The binder covered a mostly helical patch on an ABC transporter ATP-binding protein from Gordonia, where nonpolar side chains lay among polar and charged ones. All structures and binding outcomes described here were computed, not measured.

Target sequence: MELTAQHLTIGYTTALHLPIDLTVRTGEIVGLTGPSGAGKTTLLRTLAGLTPPLDGTVTATGQIGMLAQHPRQVTNPRWRLHRVIAEPTAIHGRTASATELAGLARKAGLDLQLLQRFPSQVSDGQLQRACLARLLAHNPQWVLCDEPTAMLDPIASGTITTALTDLAAAGTGILIASHNHQQLHALADRVIDIAELSADLTR

Starting nanobody: QVQLQESGGGLVQPGGSLRLSCAASGDTSRLEVVGWYRQSPGKQRELVATISKDGDTFHVYSVKGRFTISRENAKNAWYLQMNSLKPEDTGVYYCHALDDDFELSWGQGTQVTVSS

Modelled complex:
Amino acid sequence: MELTAQHLTIGYTTALHLPIDLTVRTGEIVGLTGPSGAGKTTLLRTLAGLTPPLDGTVTATGQIGMLAQHPRQVTNPRWRLHRVIAEPTAIHGRTASATELAGLARKAGLDLQLLQRFPSQVSDGQLQRACLARLLAHNPQWVLCDEPTAMLDPIASGTITTALTDLAAAGTGILIASHNHQQLHALADRVIDIAELSADLTR
Amino acid sequence: QVQLQESGGGLVQPGGSLRLSCAASGDTSRLEVVGWYRQSPGKQRELVATISKDGDTFHVYSVKGRFTISRENAKNAWYLQMNSLKPEDTGVYYCHALDDDFELSWGQGTQVTVSS
Repeated sequence: MELTAQHLTIGYTTALHLPIDLTVRTGEIVGLTGPSGAGKTTLLRTLAGLTPPLDGTVTATGQIGMLAQHPRQVTNPRWRLHRVIAEPTAIHGRTASATELAGLARKAGLDLQLLQRFPSQVSDGQLQRACLARLLAHNPQWVLCDEPTAMLDPIASGTITTALTDLAAAGTGILIASHNHQQLHALADRVIDIAELSADLTR
Repeated sequence: QVQLQESGGGLVQPGGSLRLSCAASGDTSRLEVVGWYRQSPGKQRELVATISKDGDTFHVYSVKGRFTISRENAKNAWYLQMNSLKPEDTGVYYCHALDDDFELSWGQGTQVTVSS
């Protein structure tokens, strides 16, 4: 199984790059690098179906999940963390038990004491772990990470990267954008520059 | 409201065994996940093992194969059998219970000391 971009043109009104070809396989961690403003976030959002492509196709079998750079921007501040984590199960009409949600929190390295806290009552690293638990509850085949550790201290960063490694070992395909080249090369099976995805520069 | 009381801590030599017990009283009908945390000197409280009301268990990697959690629902009690104890297992062990509203209850703690 593969997540594939074929001749993909990203941008809003004008193209940010020449057409992009990209493939992510099940169980693979692919690192995406490039300078700030190079379109990494736009590419990830386009692959996730959150932003329409200007041209080309995205093909994936299975669900796609994202882990965002700023967890406070992707969590409802009025929801306790157990509700944040359970959001994907409610969308599918299922009520997750406290046992299931505690298990997901544990897998994400989130202390059970925090399940009753609001986002404002926890650190950025703790909230990102709640977002990771939500991702585990969603159980996607593909995970797209946009600078998932950029706002985190080294200990919280290690928890997130270990969880991503475990997901890939279980068969999840991962594409992770990061400017932390050392971390990315340690984590990823291969690393590509966004500019290297483009077709011929003779345009 | 749930009250938890630990027992079974003590001093033991490396390689020895202890069995911790937690007894719950009060409104125990809503308890979903129960278990044990520990706090080593100078460290934060960390999870050791959990068991759900349905018997599903989890043990952290550092104790897997050495510690076994069990639960007696009829007695509102759960246990931690600790075998092959090591000095790094030294700490205060707390039982805990998570109910179906995600409220945590804690015991007072029982000291486990493994002297080398």

Residues were numbered sequentially along each chain, not by an antibody scheme. In the starting model, binder F102 in CDR3 nestled among target H82, A98, L101, L115 and Q116. Binder E32 and V33 met target T99, binder L47 and F58 lay against target R106, and binder L104 and W106 covered target Q113. This design was the initial parent sequence, and a candidate's edits were carried forward only if it came out ahead.

The first candidate changed CDR3, with D to N at position 100, D to G at position 101 and F to I at position 102. Predicted binding was far weaker. The backbone of binder D101 had hydrogen-bonded to target Q116, beside the site filled by binder F102, but the candidate could not be placed reliably. Losing the ring and loosening the loop with glycine may both have contributed.

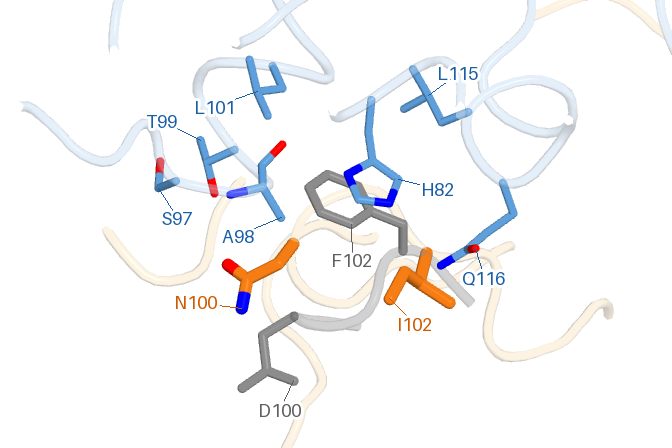
F to I at position 102 and D to N at position 100 are overlaid on the parent pose, with old side chains gray, new ones orange and target residues, including H82, A98 and Q116, blue. In every panel, a dashed line is a polar contact in that particular model; the text follows the consensus of the predictions, so the two can differ.

Pairing D to E at position 99 with F to S at position 102, both in CDR3, left the next candidate far behind in the prediction. No dependable pose emerged. Binder D99 had only grazed target A98, so the likelier cause was the small, polar serine, which could not cover the same nonpolar surface as phenylalanine.

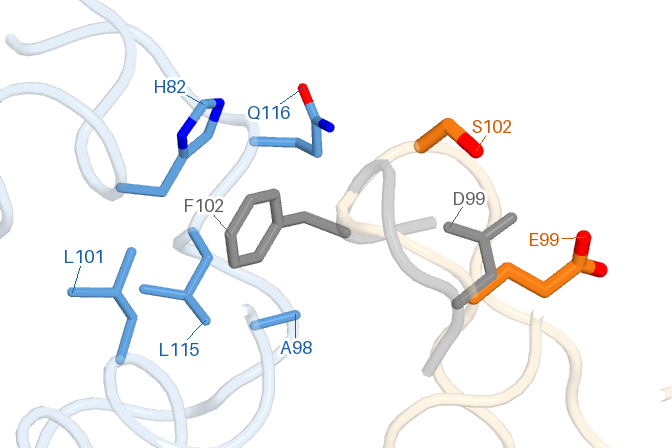
F to S at position 102 and D to E at position 99 are overlaid on the parent pose near target H82, A98 and L115.

Another candidate combined V to I at position 33 in CDR1 with D to E at position 99 and F to W at position 102. Its predicted binding was much weaker, and its placement uncertain. Binder V33 had rested on target T99. All these edits enlarged side chains, so crowding was plausible, even though tryptophan preserved aromatic character.

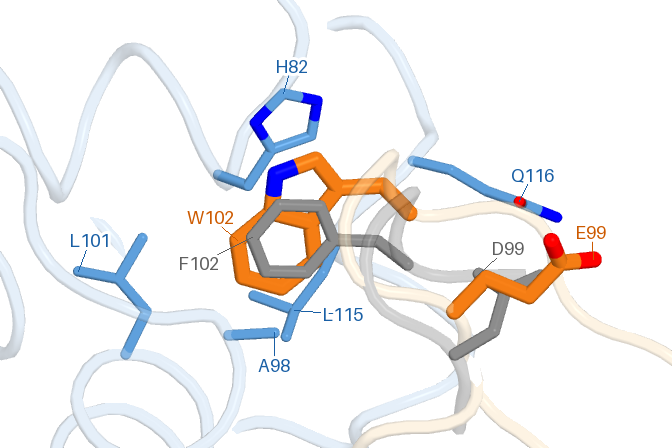
F to W at position 102 and D to E at position 99 appear with target H82, A98 and L101.

F to V at position 58 in CDR2 accompanied F to V at position 102, E to Y at position 103 and L to R at position 104 in CDR3. The candidate came out far behind in the prediction, without a trustworthy pose. It removed rings from both target R106 and the site around target L101, and put a charge where leucine had met target Q113. Any of these could have mattered.

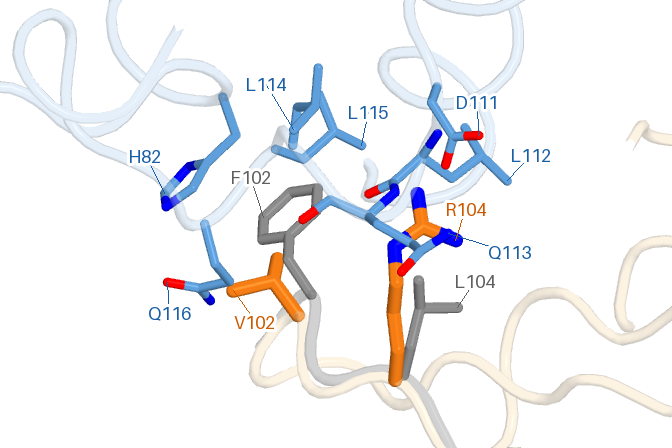
F to V at position 102 and L to R at position 104 are overlaid on the parent pose near target H82, Q113 and L115.

With V to I at position 33, F to L at position 102 and L to T at position 104, predicted binding was weaker. Each original side chain had pressed against the target, and the new contacts could not be established. Leucine stayed nonpolar, but may have fitted less well than a flat ring.

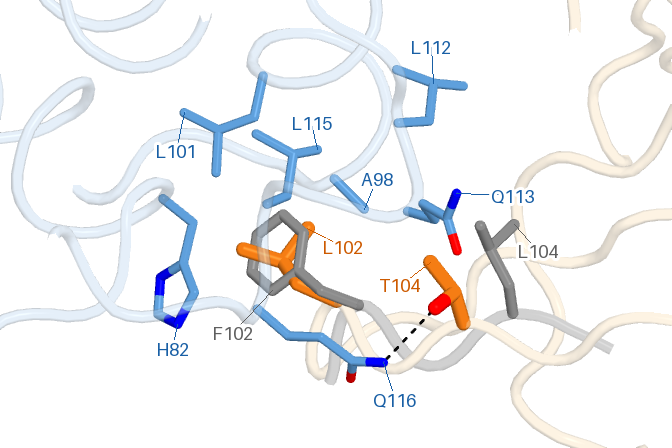
F to L at position 102 and L to T at position 104 appear with target L101, Q113 and L115.

Next came E to K at position 32 in CDR1, F to Q at position 102 and E to K at position 103. This candidate fell far behind in the prediction and had no clear placement. Binder E32 had hydrogen-bonded to target T99, and lysine could not take over as an acceptor. Glutamine also brought a polar amide to a largely nonpolar site.

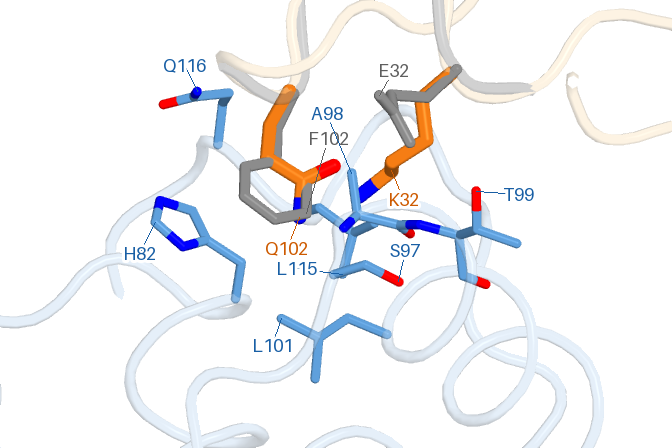
F to Q at position 102 and E to K at position 32 are overlaid on the parent pose near target A98, T99 and L115.

F to T at position 58, F to L at position 102 and E to L at position 103 together gave much weaker predicted binding. The pose was unresolved. Since binder E103 had only skimmed target Q116, the missing aromatic rings seemed the more probable explanation.

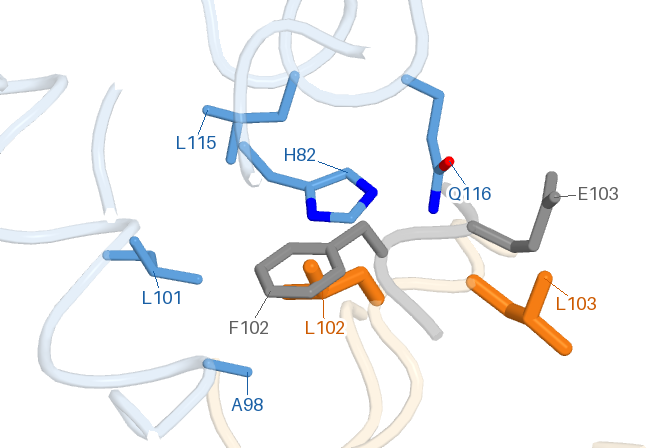
F to L at position 102 and E to L at position 103 appear with target H82, L115 and Q116.

The following candidate carried K to I at position 53 and D to N at position 54 in CDR2, plus D to K at position 100 and E to D at position 103 in CDR3. It came out ahead in the prediction and became the parent sequence. Binder I53 and N54 now brushed target T99, while binder K100 and D103 kept light contacts with target A98 and Q116, respectively. Elsewhere, binder E32 gained a hydrogen bond to the target T99 backbone, and binder framework residue Y37 settled against target Q113. The benefit may thus have been indirect, with no single edit isolated.

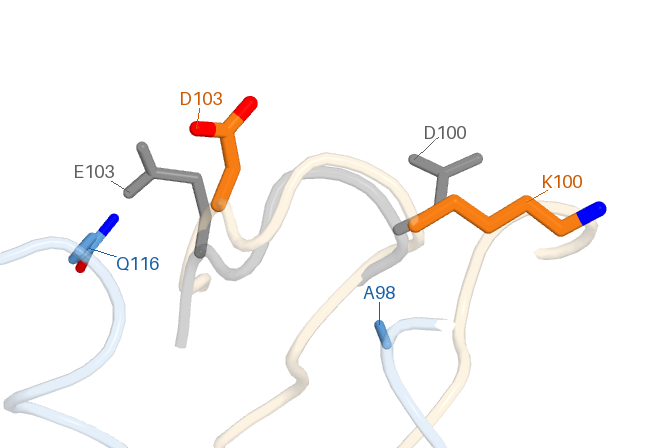
E to D at position 103 and D to K at position 100 appear with target A98 and Q116.

After F to I at position 58 and L to V at position 98 in CDR3, predicted binding was far weaker. Binder F58 had lain against target R106, and binder L98 had lightly touched target A102 and L115. The pose became unreliable even with binder F102 intact, suggesting that the ring beside the arginine, the leucine's reach, or both were important.

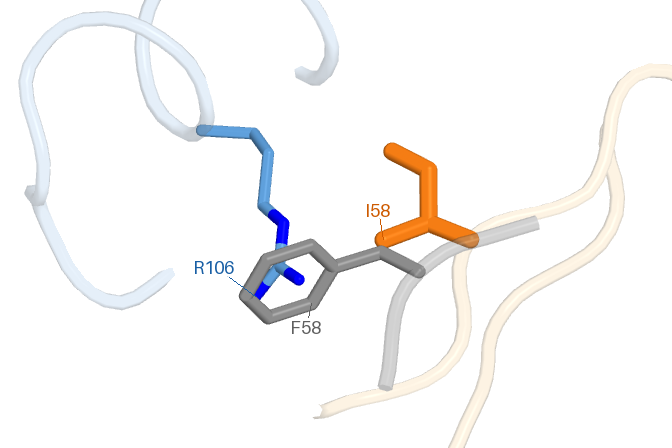
F to I at position 58 appears beside target R106.

A candidate with E to Y at position 32, L to F at position 98 and D to I at position 99 finished far behind in the prediction. Its contacts could not be assigned. Binder E32 had bonded to both the side chain and backbone of target T99, an arrangement that a bulky tyrosine was unlikely to reproduce.

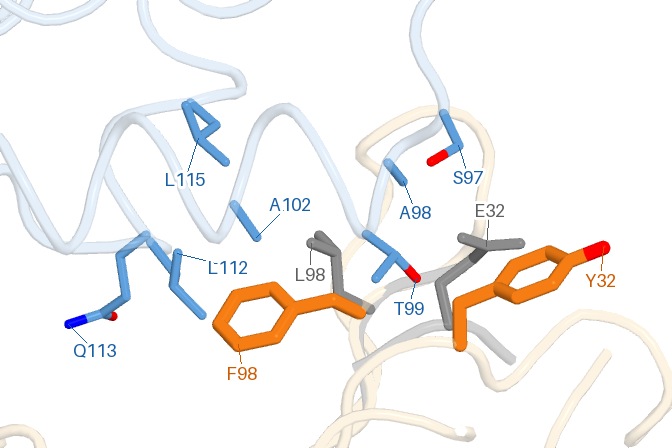
E to Y at position 32 and L to F at position 98 are overlaid on the parent pose near target T99, A102 and L115.

V to M at position 34 in CDR1 was paired with L to N at position 104. Predicted binding was stronger, and both edits entered the parent sequence. Binder N104 preserved leucine's packing against target Q113 and added a hydrogen bond to that residue's backbone. The polar amide offered a plausible explanation. Binder position 34 had no consistent target contact before or after, though an internal effect remained possible.

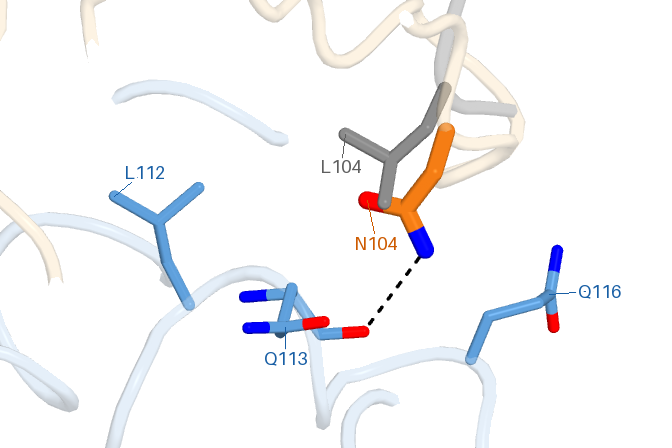
L to N at position 104 appears with target L112, Q113 and Q116.

S to D at position 52 and F to Y at position 58 in CDR2, with H to Y at position 96 in CDR3, put the next candidate ahead in the prediction. It became the parent sequence. Binder D52 sat against target T99, which serine had only grazed, and binder Y58 kept a ring on target R106. Binder Y96 exchanged histidine's faint contact with target Q113 for packing on nonpolar target L112. The backbone of binder E32 also gained a hydrogen bond to target T99. Fuller coverage probably helped, but the contributions could not be separated.

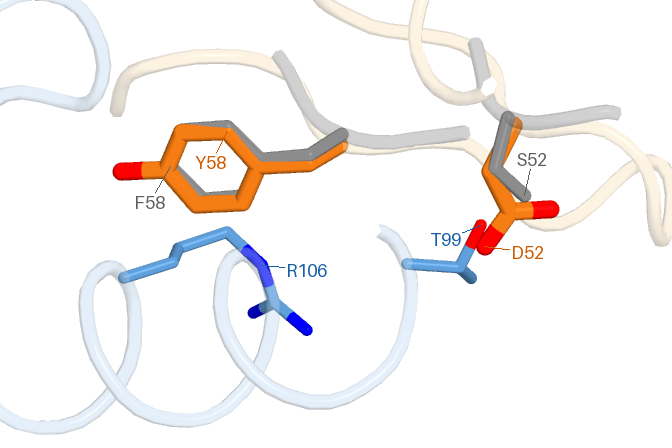
F to Y at position 58 and S to D at position 52 appear with target T99 and R106.

E to R at position 32, Y to L at position 58 and Y to R at position 96 made predicted binding much weaker. No reliable pose remained. The edits removed the glutamate bonded to target T99 and the rings on target R106 and L112, perhaps undoing several supports at once.

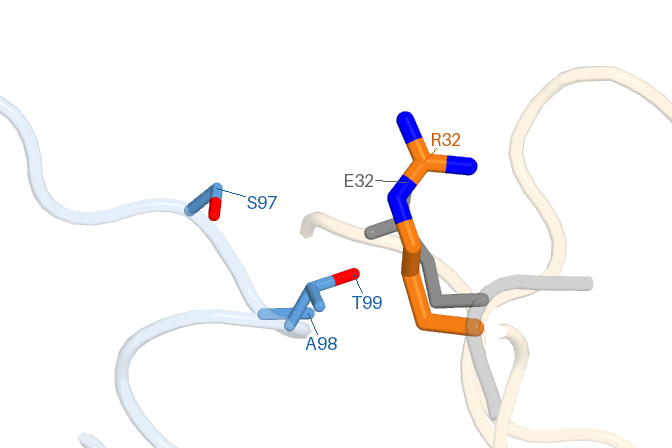
E to R at position 32 appears with target S97, A98 and T99.

With K to E at position 100 and N to I at position 104, the candidate came out behind in the prediction. Binder I104 still lay against target Q113 but lost the hydrogen bond to its backbone, and renewed packing there by binder Y37 apparently did not compensate. Binder position 100 stayed in marginal contact with target A98 despite its reversed charge.

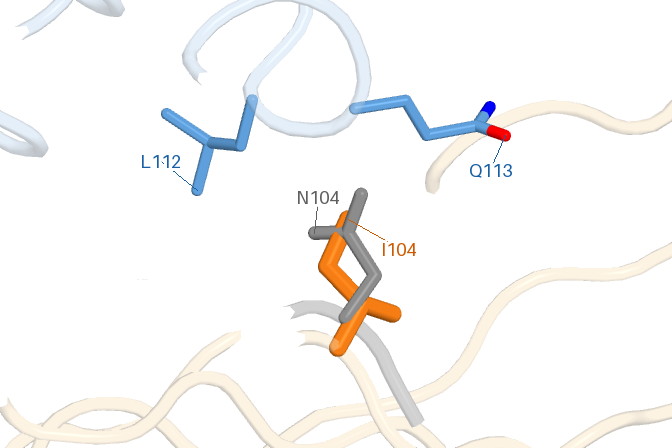
N to I at position 104 appears with target L112 and Q113.

A related pair, K to D at position 100 and N to L at position 104, restored the starting residues there. Predicted binding was far weaker. Leucine kept the packing on target Q113 without the hydrogen bond, and the backbone of binder E32 lost its bond to target T99. Binder D100 still only brushed target A98, but a cost from its negative charge could not be excluded.

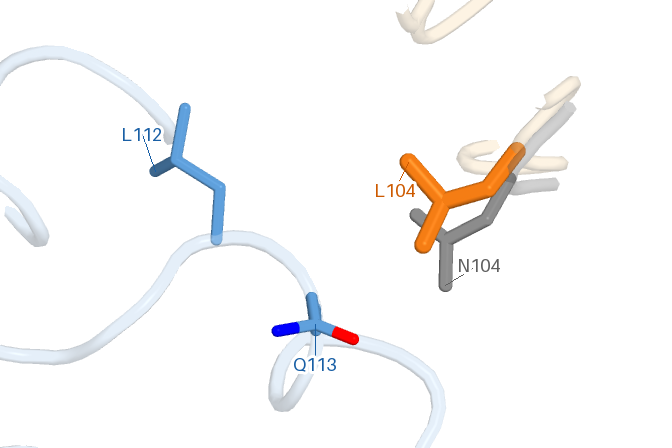
N to L at position 104 appears with target L112 and Q113.

E to Q at position 32, I to V at position 53 and F to L at position 102 left another candidate behind in the prediction. Binder Q32 stayed against target A98 but lost the hydrogen bonds to target T99, which binder V53 still skimmed. Binder L102 retained target H82, A98 and L101 but no longer reached target L115. A new bond from its backbone to target Q116, and packing of binder V33 on target T99, seemed insufficient to offset these losses.

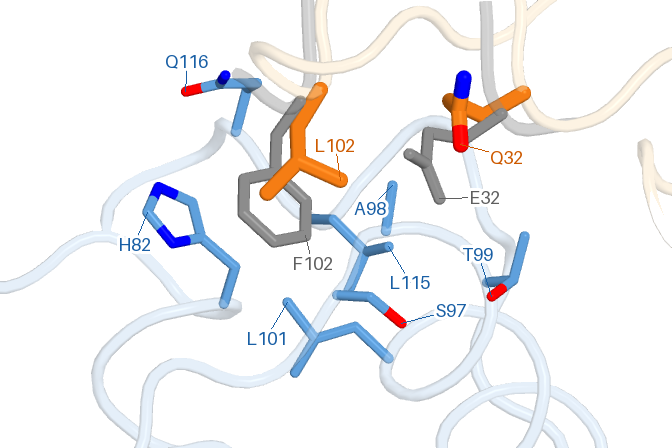
F to L at position 102 and E to Q at position 32 appear with target T99, L115 and Q116.

For L to F at position 98 with D to T at position 99, predicted binding was much weaker. Binder F98 gained packing on target L112, while the threonine stayed in light contact with target A98. However, binder E32 lost its backbone-mediated bonds with target T99, and binder N104 lost its packing on target Q113. The larger ring may have pushed neighboring contacts out of alignment.

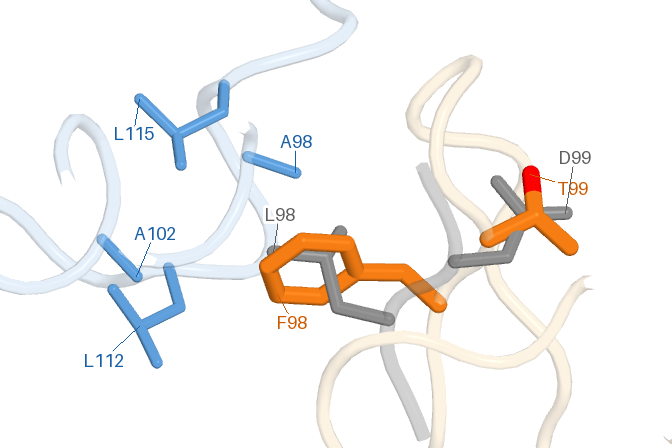
L to F at position 98 and D to T at position 99 appear with target A98, A102, L112 and L115.

The best design was the parent sequence completed by the edits at positions 52, 58 and 96, which also carried those at 34, 53, 54, 100, 103 and 104. Its predicted binding was far stronger than that of the starting nanobody, and its interface was modelled with confidence.

Final nanobody: QVQLQESGGGLVQPGGSLRLSCAASGDTSRLEVMGWYRQSPGKQRELVATIDINGDTYHVYSVKGRFTISRENAKNAWYLQMNSLKPEDTGVYYCYALDKDFDNSWGQGTQVTVSS

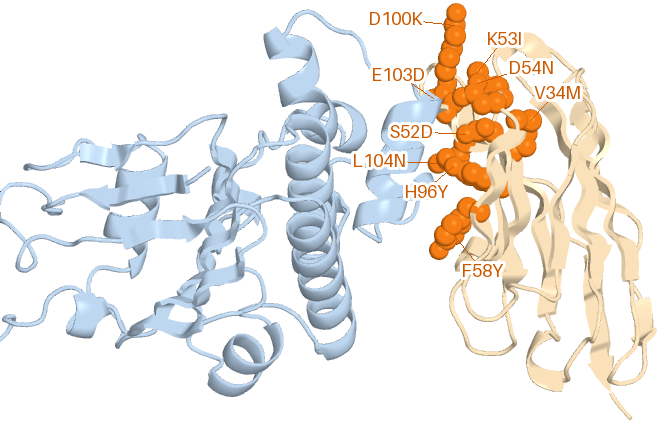
The whole final complex is shown with the target pale blue, the binder pale orange and side chains that differ from the start as orange spheres.

Against this target, the predictions favored aromatic packing bordered by hydrogen bonds. They favored phenylalanine at binder position 102 among target H82, A98, L101 and L115, an aromatic ring at position 58 against target R106, and tyrosine at position 96 on target L112. Target T99 was best served by a hydrogen-bonding glutamate at binder position 32, with binder D52 alongside. Around target Q113, binder N104 and Y37 bonded to the backbone while binder W106 supplied packing. Binder Y37 also bonded to target D111, and binder D103 and the backbone of binder D101 held target Q116.

The predictions disfavored candidates that replaced binder F102 or E32, removed the ring at position 58, resized binder L98, or combined a nonpolar residue at position 104 with an acidic one at 100. Because edits always came in groups, each preference remained an inference.